# A nanobody against a STAS/SEC14 domain-containing protein

The target is a STAS/SEC14 domain-containing protein from Haloarculaceae.

Target sequence: MSAETIEDATNYTIEWDDDIEAIVFTWDEYVSGQTFRDACEALLDAIKRKNASKALTDTRSVNAHDAEDQEWLRNDWMPRALDVGLEYSAIVHPDSVIAEMDVESMMDGADPSGAAPFLTSDVAEARQWLGDQ

Starting nanobody, numbered sequentially along the chain: QVQLVESGGGSVQAGGSLRLSCAASGYSILGYLIAWFRQAPGKGDERVAVIIPFYEVTNYADSVKGRFTISQDNAKNTVYLQMNSLKPEDTALYYCASLDLSSRSPDDYNWGQGTQVTVSS

Co-folded model of the target and the binder:
């Protein structure tokens, strides 16, 4: 794996994976409010700087979202990310969550136009899926 | 801790329909996987439908596929189970359960109390 560290913060890590041309964002600690939004803004800045169309978000260590943060993410942040060129997202969740869903159904539920994320519990599967886009 | 309250159960004849509601409070459903389970007399629990509201993805057990539809209303913080073409075999205590999207164990499900559905022939 050829990866460049863009930012290594206390609550998140941002890397550029040159092999698949994707931003890799890993949550390291739970955060909310302004700290959460600042982390999301750092991710957006990294997407802009790399002109990235692909992102992998690893959420296995945390579920950090209250309702207002989630509404902000969906209604404010995500449209801005799409506007700067983000097309494909893979999101990694714990196996216990993915196992309660049919993984094939989640893959089949992804919008063919690339708007819906690919959900998995396996980082290698997420990387492979993004590499195929 | 999210609190779940089911409603909408009752008695119907075979071929009928019911709509169950799972109203959540305390936390947003957007942080959770929400599932409907049922327990018939003398049987174990069966997961009949699941939704992840944040992603709007769903799945169903084969026994209910095509007859049951799970859905969400984020503004009401509520998940629904529309049950059509009901059969006597669908008679059970139905309950919703939530699993935090960062959970590492299905033992972490938070359960509602349930609502009875009785389908007579």
């Amino acid at each position: 794996m050829s990866a460049e560290t863009i930012e290594d913060a206390t609550n998140y890590t941002i890397e550029w994976d040159d092999d698949i041309e994707a931003i890799v964002f890993t949550w390291d600690e739970y955060v909310s409010g302004q700290t959460f939004r600042d982390a999301c803004e750092a991710l957006l800045d990294a997407i802009k700087r790399k002109n990235a169309s692909k992102a992998l978000t690893d959420t296995r260590s945390v579920n950090a979202h209250d309702a207002e943060d989630q509404e902000w993410l969906r209604n404010d942040w995500m449209p801005r990310a799409l506007d700067v060129g983000l097309e494909y997202s893979a999101i990694v969740h714990p196996d216990s969550v993915i196992a309660e869903m049919d993984v094939e159904s989640m893959m089949d539920g992804a919008d063919p136009s690339g708007a819906a994320p690919f959900l998995t519990s396996d980082v290698a599967e997420a990387r492979q899926w993004l590499g195929d886009q | 801790q999210v609190q779940l309250v089911e409603s909408g159960g009752g008695s119907v004849q075979a071929g009928g329909s019911l709509r169950l509601s799972c109203a959540a409070s305390g936390y947003s459903i957007l942080g959770y996987l929400i599932a409907w389970f049922r327990q018939a007399p003398g049987k174990g629990d069966e997961r009949v439908a699941v939704i992840i509201p944040f992603y709007e993805v769903t799945n169903y057990a084969d026994s209910v596929k095509g007859r049951f539809t799970i859905s969400q209303d984020n503004a009401k913080n509520t998940v629904y189970l529309q049950m059509n073409s009901l059969k006597p075999e669908d008679t059970a205590l139905y309950y919703c359960a939530s699993l935090d999207l960062s959970s590492r164990s299905p033992d972490d499900y938070n359960w509602g109390q349930g609502t009875q559905v009785t389908v007579s022939s």

All structures and effects described here are computed, and none comes from experiment.

## CDR1 and CDR2 along the target's helices

As far as predicted binding goes, Gly31→Tyr + Ile52→Leu + Arg104→Asp + Pro106→Asp is severely detrimental. The mutant has no reliable placement on the target. In the starting design, the backbone of CDR1's Gly31 hydrogen-bonds to target Asn63, and CDR2's Ile52 rests on target Met101. Crowding by tyrosine is possible, as is repulsion between the new aspartates and this acidic target.

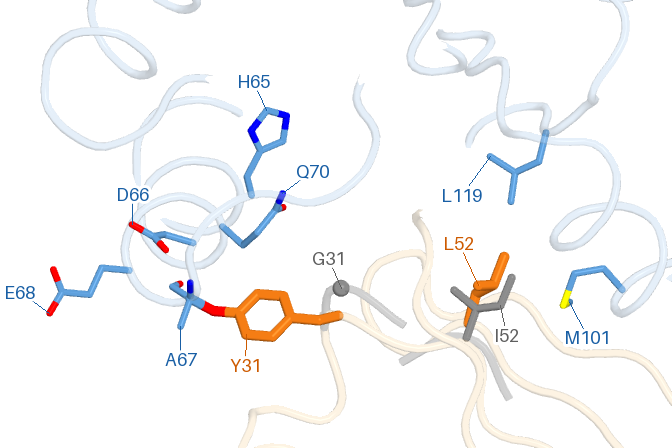
Gly31→Tyr and Ile52→Leu near target His65, Ala67 and Met101, with old side chains gray, new ones orange and target residues blue. Dashes in these pictures mark polar contacts in a single prediction; the text counts only contacts that most of the models share.

Glu56→Gly modifies CDR2, and predicted affinity holds roughly steady. The salt bridge to target Arg74 disappears, and glycine makes no lasting contact, so that charge pair seems to contribute little. The mutation is not kept.

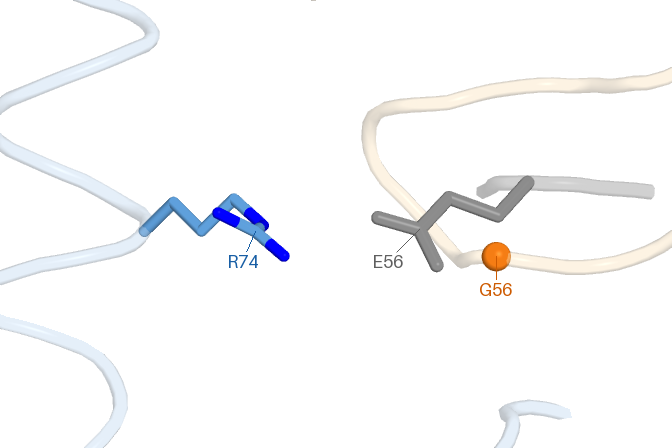
Glu56→Gly beside target Arg74.

The Phe54→Leu + Leu101→Ala + Ser103→Gly mutant is compared with the working design, and its modelled binding is judged far worse. Phe54 lay against target Gln70, Leu73 and Arg74, while in CDR3, Leu101 engaged target His93 and Ser103 bonded to target Ser96. With no dependable model of the complex, the cause cannot be singled out.

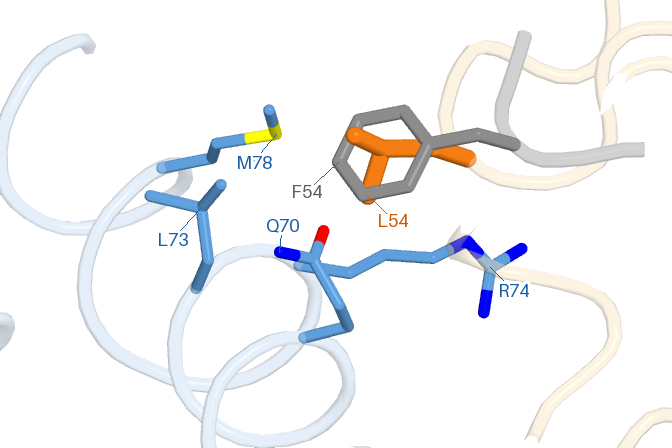
Phe54→Leu by target Gln70, Leu73, Arg74 and Met78.

Per the model, Leu33→Val probably lowers affinity. This CDR1 leucine touches target Glu100 and Met101, whereas the shorter valine reaches only Glu100. The binder's Leu99 also leaves target Val97. New contacts elsewhere do not compensate, suggesting that hydrophobic reach matters here.

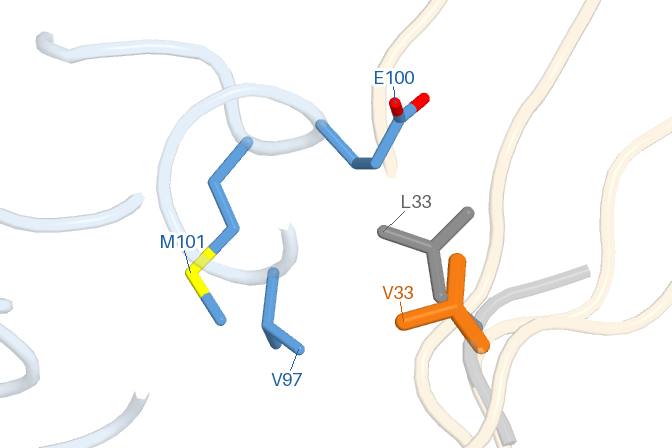
Leu33→Val near target Val97, Glu100 and Met101.

For Leu30→Lys + Gly31→Leu + Asn59→Ile, predicted affinity is badly compromised, and the binding position is uncertain. Leu30 sat against target Gln70, while Asn59 only grazed target Met101. Position 31 again gains a side chain where there may be little room.

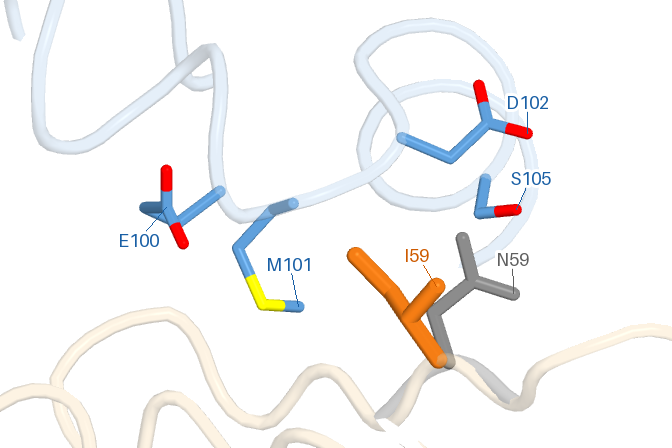
Asn59→Ile, overlaid on the earlier pose, near target Met101, Asp102 and Ser105.

## CDR2 and CDR3 at the target's strands and loops

Leu33→Asn + Tyr55→Leu + Arg104→Gln + Ser105→Tyr is very harmful to predicted binding and yields no trustworthy complex. CDR2's Tyr55 nestled among target Ile91, Pro117 and Leu119 and hydrogen-bonded to target His93. Leucine cannot supply that bond, and a polar Asn33 seems ill suited to target Met101, though neither change is tested alone.

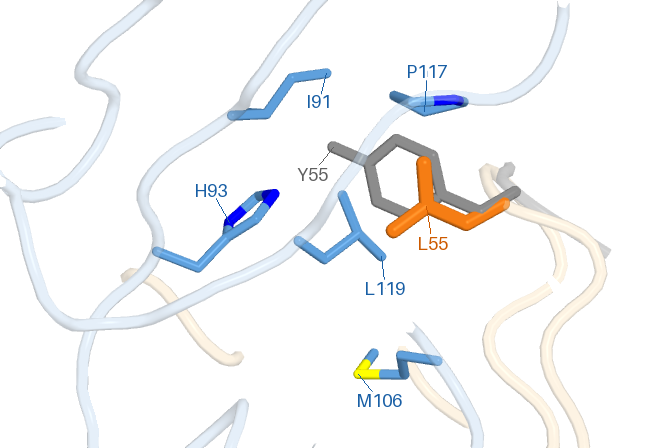
Tyr55→Leu, overlaid on the earlier pose, among target Ile91, His93, Pro117 and Leu119.

With Val57→Tyr + Thr58→Ile + Leu99→Gly + Pro106→Ile, expected affinity falls steeply and the model finds no settled placement. Val57 touched target Met101 and Met106, where tyrosine may be too bulky. Gly99 also lacks the side chain that covered target Val97.

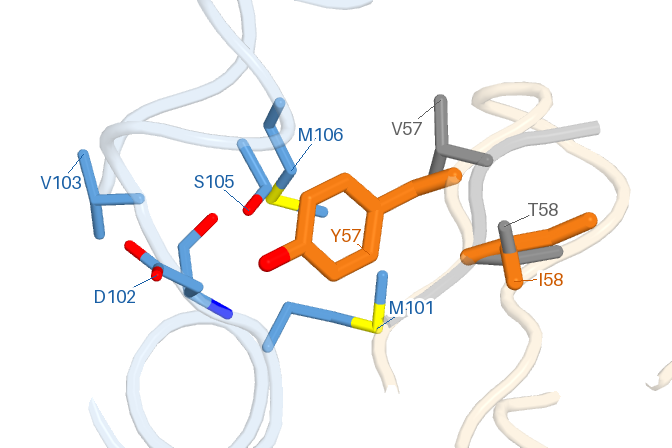
Val57→Tyr and Thr58→Ile, overlaid on the earlier pose, near target Met101 and Met106.

Set against the working design, Gly31→Thr + Ile52→Val + Asp100→Pro is predicted to bind far worse, with no credible pose. The binder's Gly31 and Asp100 both hydrogen-bonded to target Asn63. Proline cannot replace the carboxylate and may distort CDR3, while valine offers target Met101 less surface than isoleucine.

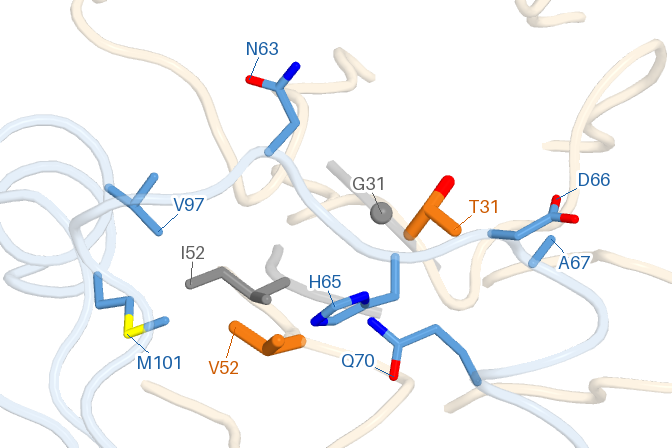
Gly31→Thr and Ile52→Val near target Asn63, His65 and Met101.

The model suggests that Leu33→Arg + Asp100→Trp + Ser102→Gly + Ser103→Arg greatly lowers affinity. The mutant cannot be placed with confidence. It puts a charge where Leu33 met target Met101, a large ring where Asp100 bonded to target Asn63, and glycine where Ser102 touched target Val62. Any of these could contribute.

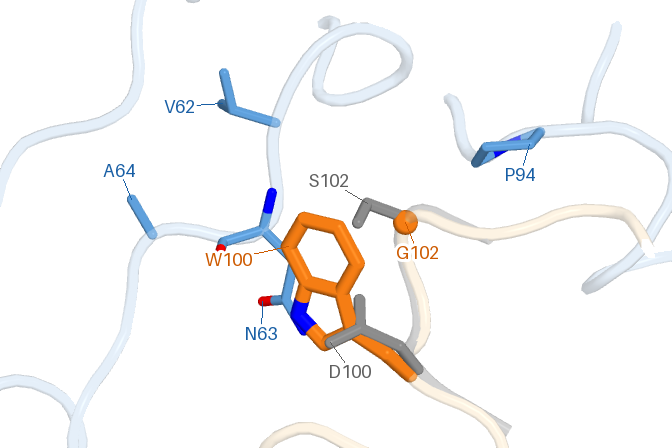
Ser102→Gly and Asp100→Trp, overlaid on the earlier pose, near target Val62, Asn63 and Pro94.

Ile51→Leu + Asp100→Tyr + Ser103→Phe leaves computed affinity much reduced and the pose unresolved. Ile51 had no stable target contact, so suspicion falls on CDR3, where aromatic rings replace the small polar residues bonded to target Asn63 and Ser96.

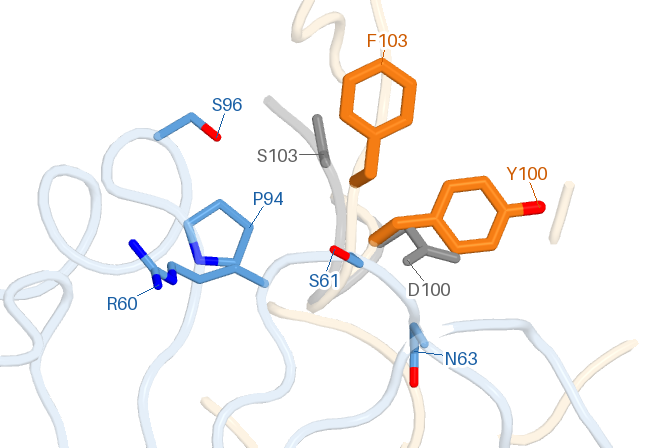
Ser103→Phe and Asp100→Tyr, overlaid on the earlier pose, near target Asn63, Pro94 and Ser96.

## CDR3 around the target's His93 and Ser96

For predicted binding, Arg104→Glu is beneficial. Arginine hydrogen-bonded to the backbone of target Arg60 and, through its own backbone, to target Ser96. Glutamate instead rests against target Pro94. Removing a positive charge near target Arg60 may help, but the contacts do not clearly explain the gain. This mutant becomes the working design.

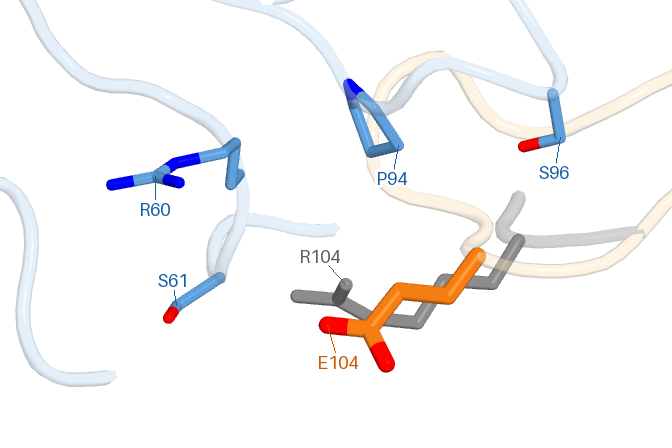
Arg104→Glu near target Arg60, Pro94 and Ser96.

When the binder receives Glu56→Arg + Ser102→Tyr + Ser103→Asn + Pro106→Thr, its modelled affinity rises. Ser102 contacted only target Val62, but tyrosine spreads across target Thr59, Val62, Ala64 and His93 and hydrogen-bonds to Gln70. Position 103 trades its bond to target Ser96 for one to target Tyr30, and Thr106 remains peripheral. The ring's broad contact plausibly outweighs placing Arg56 near the like-charged target Arg74, although no mutation is isolated. All four are carried forward.

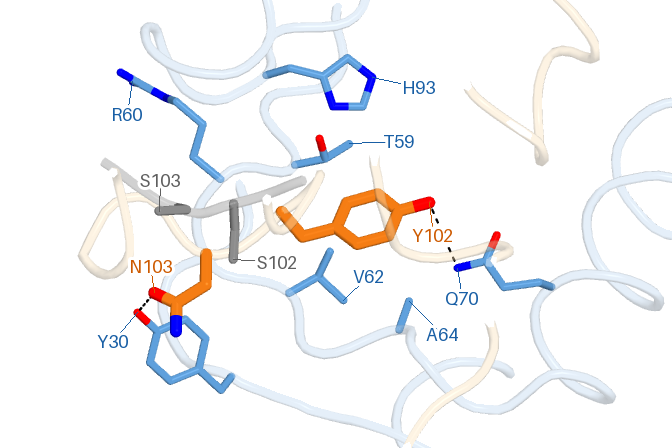
Ser102→Tyr and Ser103→Asn among target Tyr30, Thr59, Val62, Gln70 and His93.

The Ser28→Gly + Tyr55→His + Leu101→Trp + Ser105→Ile mutant is judged far worse in predicted binding than the updated working design, and its placement is unreliable. Tyr55 and the Leu101 backbone both hydrogen-bonded to target His93. Histidine may not fill the tyrosine's hydrophobic niche, and tryptophan may crowd target Val97.

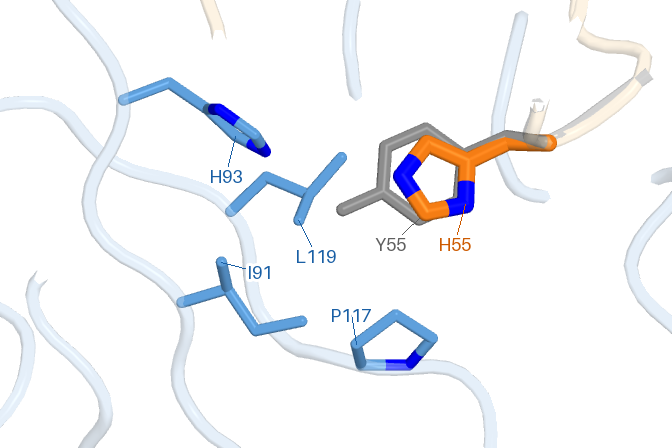
Tyr55→His, overlaid on the earlier pose, among target Ile91, His93, Pro117 and Leu119.

According to the model, Gly31→Asn + Thr58→Val + Leu101→Phe + Tyr102→Asp probably weakens binding drastically. No convincing complex emerges. Aspartate removes the ring that spanned target Thr59, Val62 and His93, a plausible cause, though positions 31 and 101 also grow.

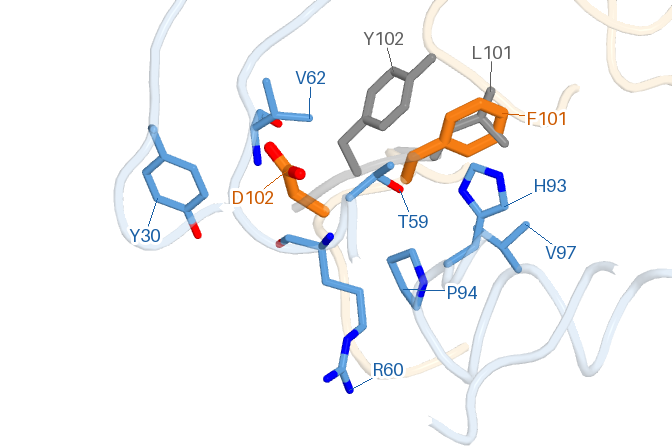
Tyr102→Asp and Leu101→Phe, overlaid on the earlier pose, near target Val62, His93 and Val97.

With Tyr109→Leu, expected affinity is compromised. Both side chains lie against target Glu100, but only tyrosine hydrogen-bonds to it, which points to a useful role for the hydroxyl. The binder's Ser28 also loses a backbone bond to target His65.

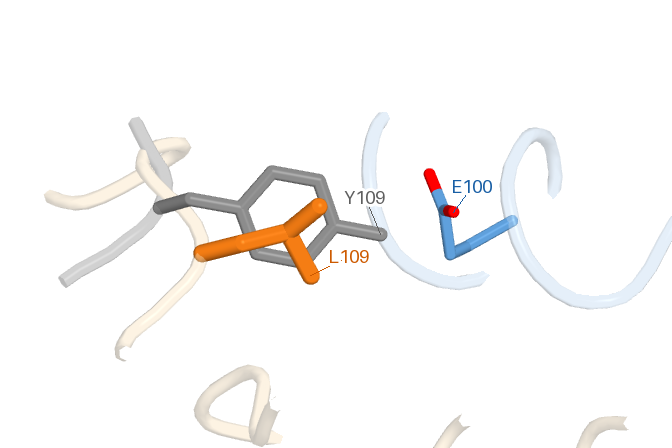
Tyr109→Leu beside target Glu100.

## CDR2 near the target's Arg74 and methionines

In terms of predicted binding, Phe54→Leu + Arg56→Asp + Asn103→Ser is beneficial. Phenylalanine touched target Leu73 and Arg74, and leucine adds Gln70 and Met78. Asp56 only brushes target Arg74 but ends the like-charge pairing. Ser103 restores the backbone bond to target Ser96, and the binder's Gly31 and Pro53 gain backbone bonds to target His65 and Arg74, respectively.

All three mutations enter the working design, with the credit undivided. Phe54→Leu also appeared in an earlier, much poorer mutant, which shows how companion mutations can mislead.

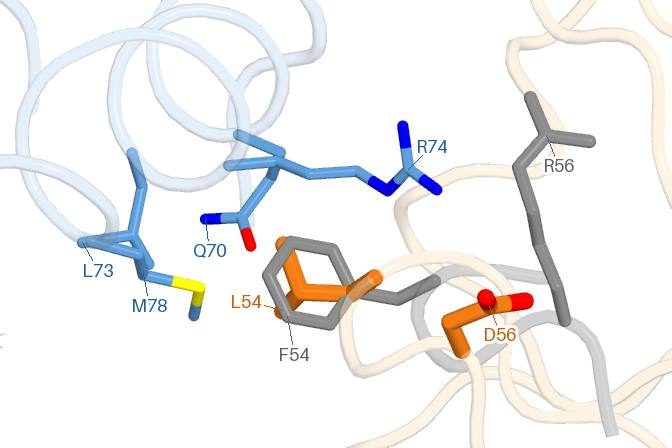
Phe54→Leu and Arg56→Asp by target Gln70, Leu73, Arg74 and Met78.

Through Gly31→Gln + Val57→Leu + Ser105→Leu, the binder's predicted affinity drops sharply. The pose shifts. Gln31 still bonds to target His65, but position 57 leaves target Met101 and Pro117 for Met106, keeping Met107. Leu105 loses the bond to target Ser96, and Leu33 separates from target Glu100. The larger side chains may be pushing the binder out of register.

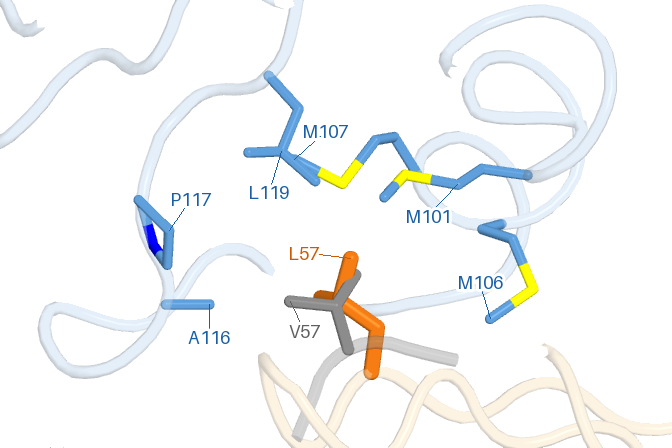
Val57→Leu near target Met101, Met106, Met107 and Pro117.

Compared with the working design, Ile52→Leu + Asn59→Phe + Leu99→Met + Ser105→Leu is predicted to bind worse. Leu52 keeps target Met101, and Phe59 and Met99 touch more residues than their predecessors. However, Asn59's hydrogen bonds to the backbone of target Met101 and Asp102 vanish, as does Ser105's bond to target Ser96. The binder's Leu33 and Val50 also leave target Met101. The added packing apparently does not repay these losses.

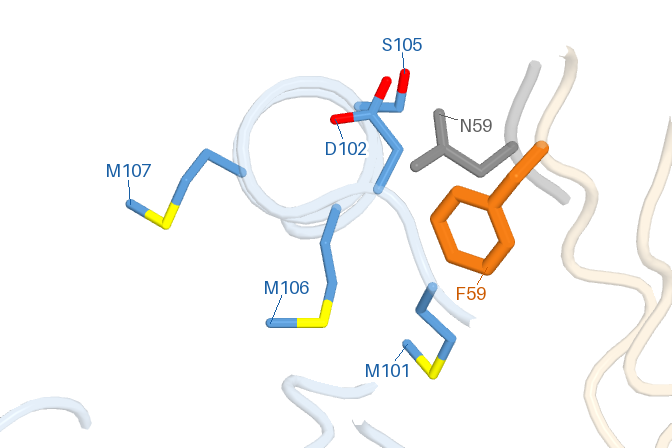
Asn59→Phe near target Met101, Asp102 and Met106.

## The interface as a whole

The best design carries Phe54→Leu + Glu56→Asp + Ser102→Tyr + Arg104→Glu + Pro106→Thr. It is predicted to bind far better than the starting nanobody, and its modelled interface is confident.

Final sequence: QVQLVESGGGSVQAGGSLRLSCAASGYSILGYLIAWFRQAPGKGDERVAVIIPLYDVTNYADSVKGRFTISQDNAKNTVYLQMNSLKPEDTALYYCASLDLYSESTDDYNWGQGTQVTVSS

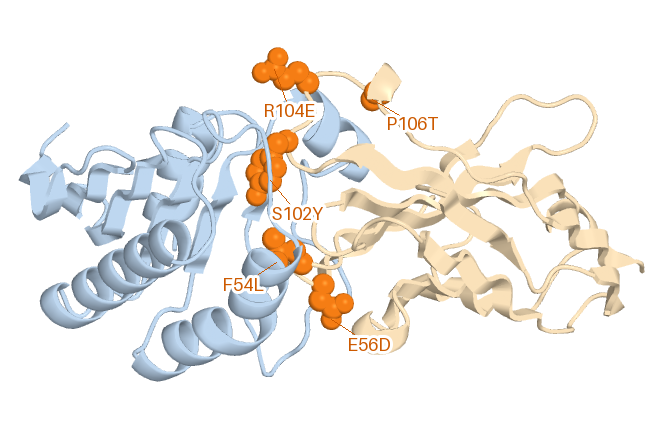
The final complex, with the target pale blue, the binder pale orange and side chains that differ from the start as orange spheres.

The predictions favor hydrophobic cover for target Met101, supplied by the binder's Leu33, Val50, Ile52 and Val57, and a hydrogen-bonding Tyr109 at target Glu100, which framework Arg47 also engages. Single mutations support Leu33 and Tyr109, as well as glutamate over arginine at position 104. A salt bridge from position 56 appears dispensable.

Combined mutants give less direct evidence for the rest. They favor binder tyrosines at 55 and 102 around target His93, leucine at 54 against target Leu73 and Met78, and small polar residues at 59, 100, 103 and 105. They argue against any side chain at position 31, extra bulk at 57 or 101, and trading hydrogen bonds for hydrophobic surface alone.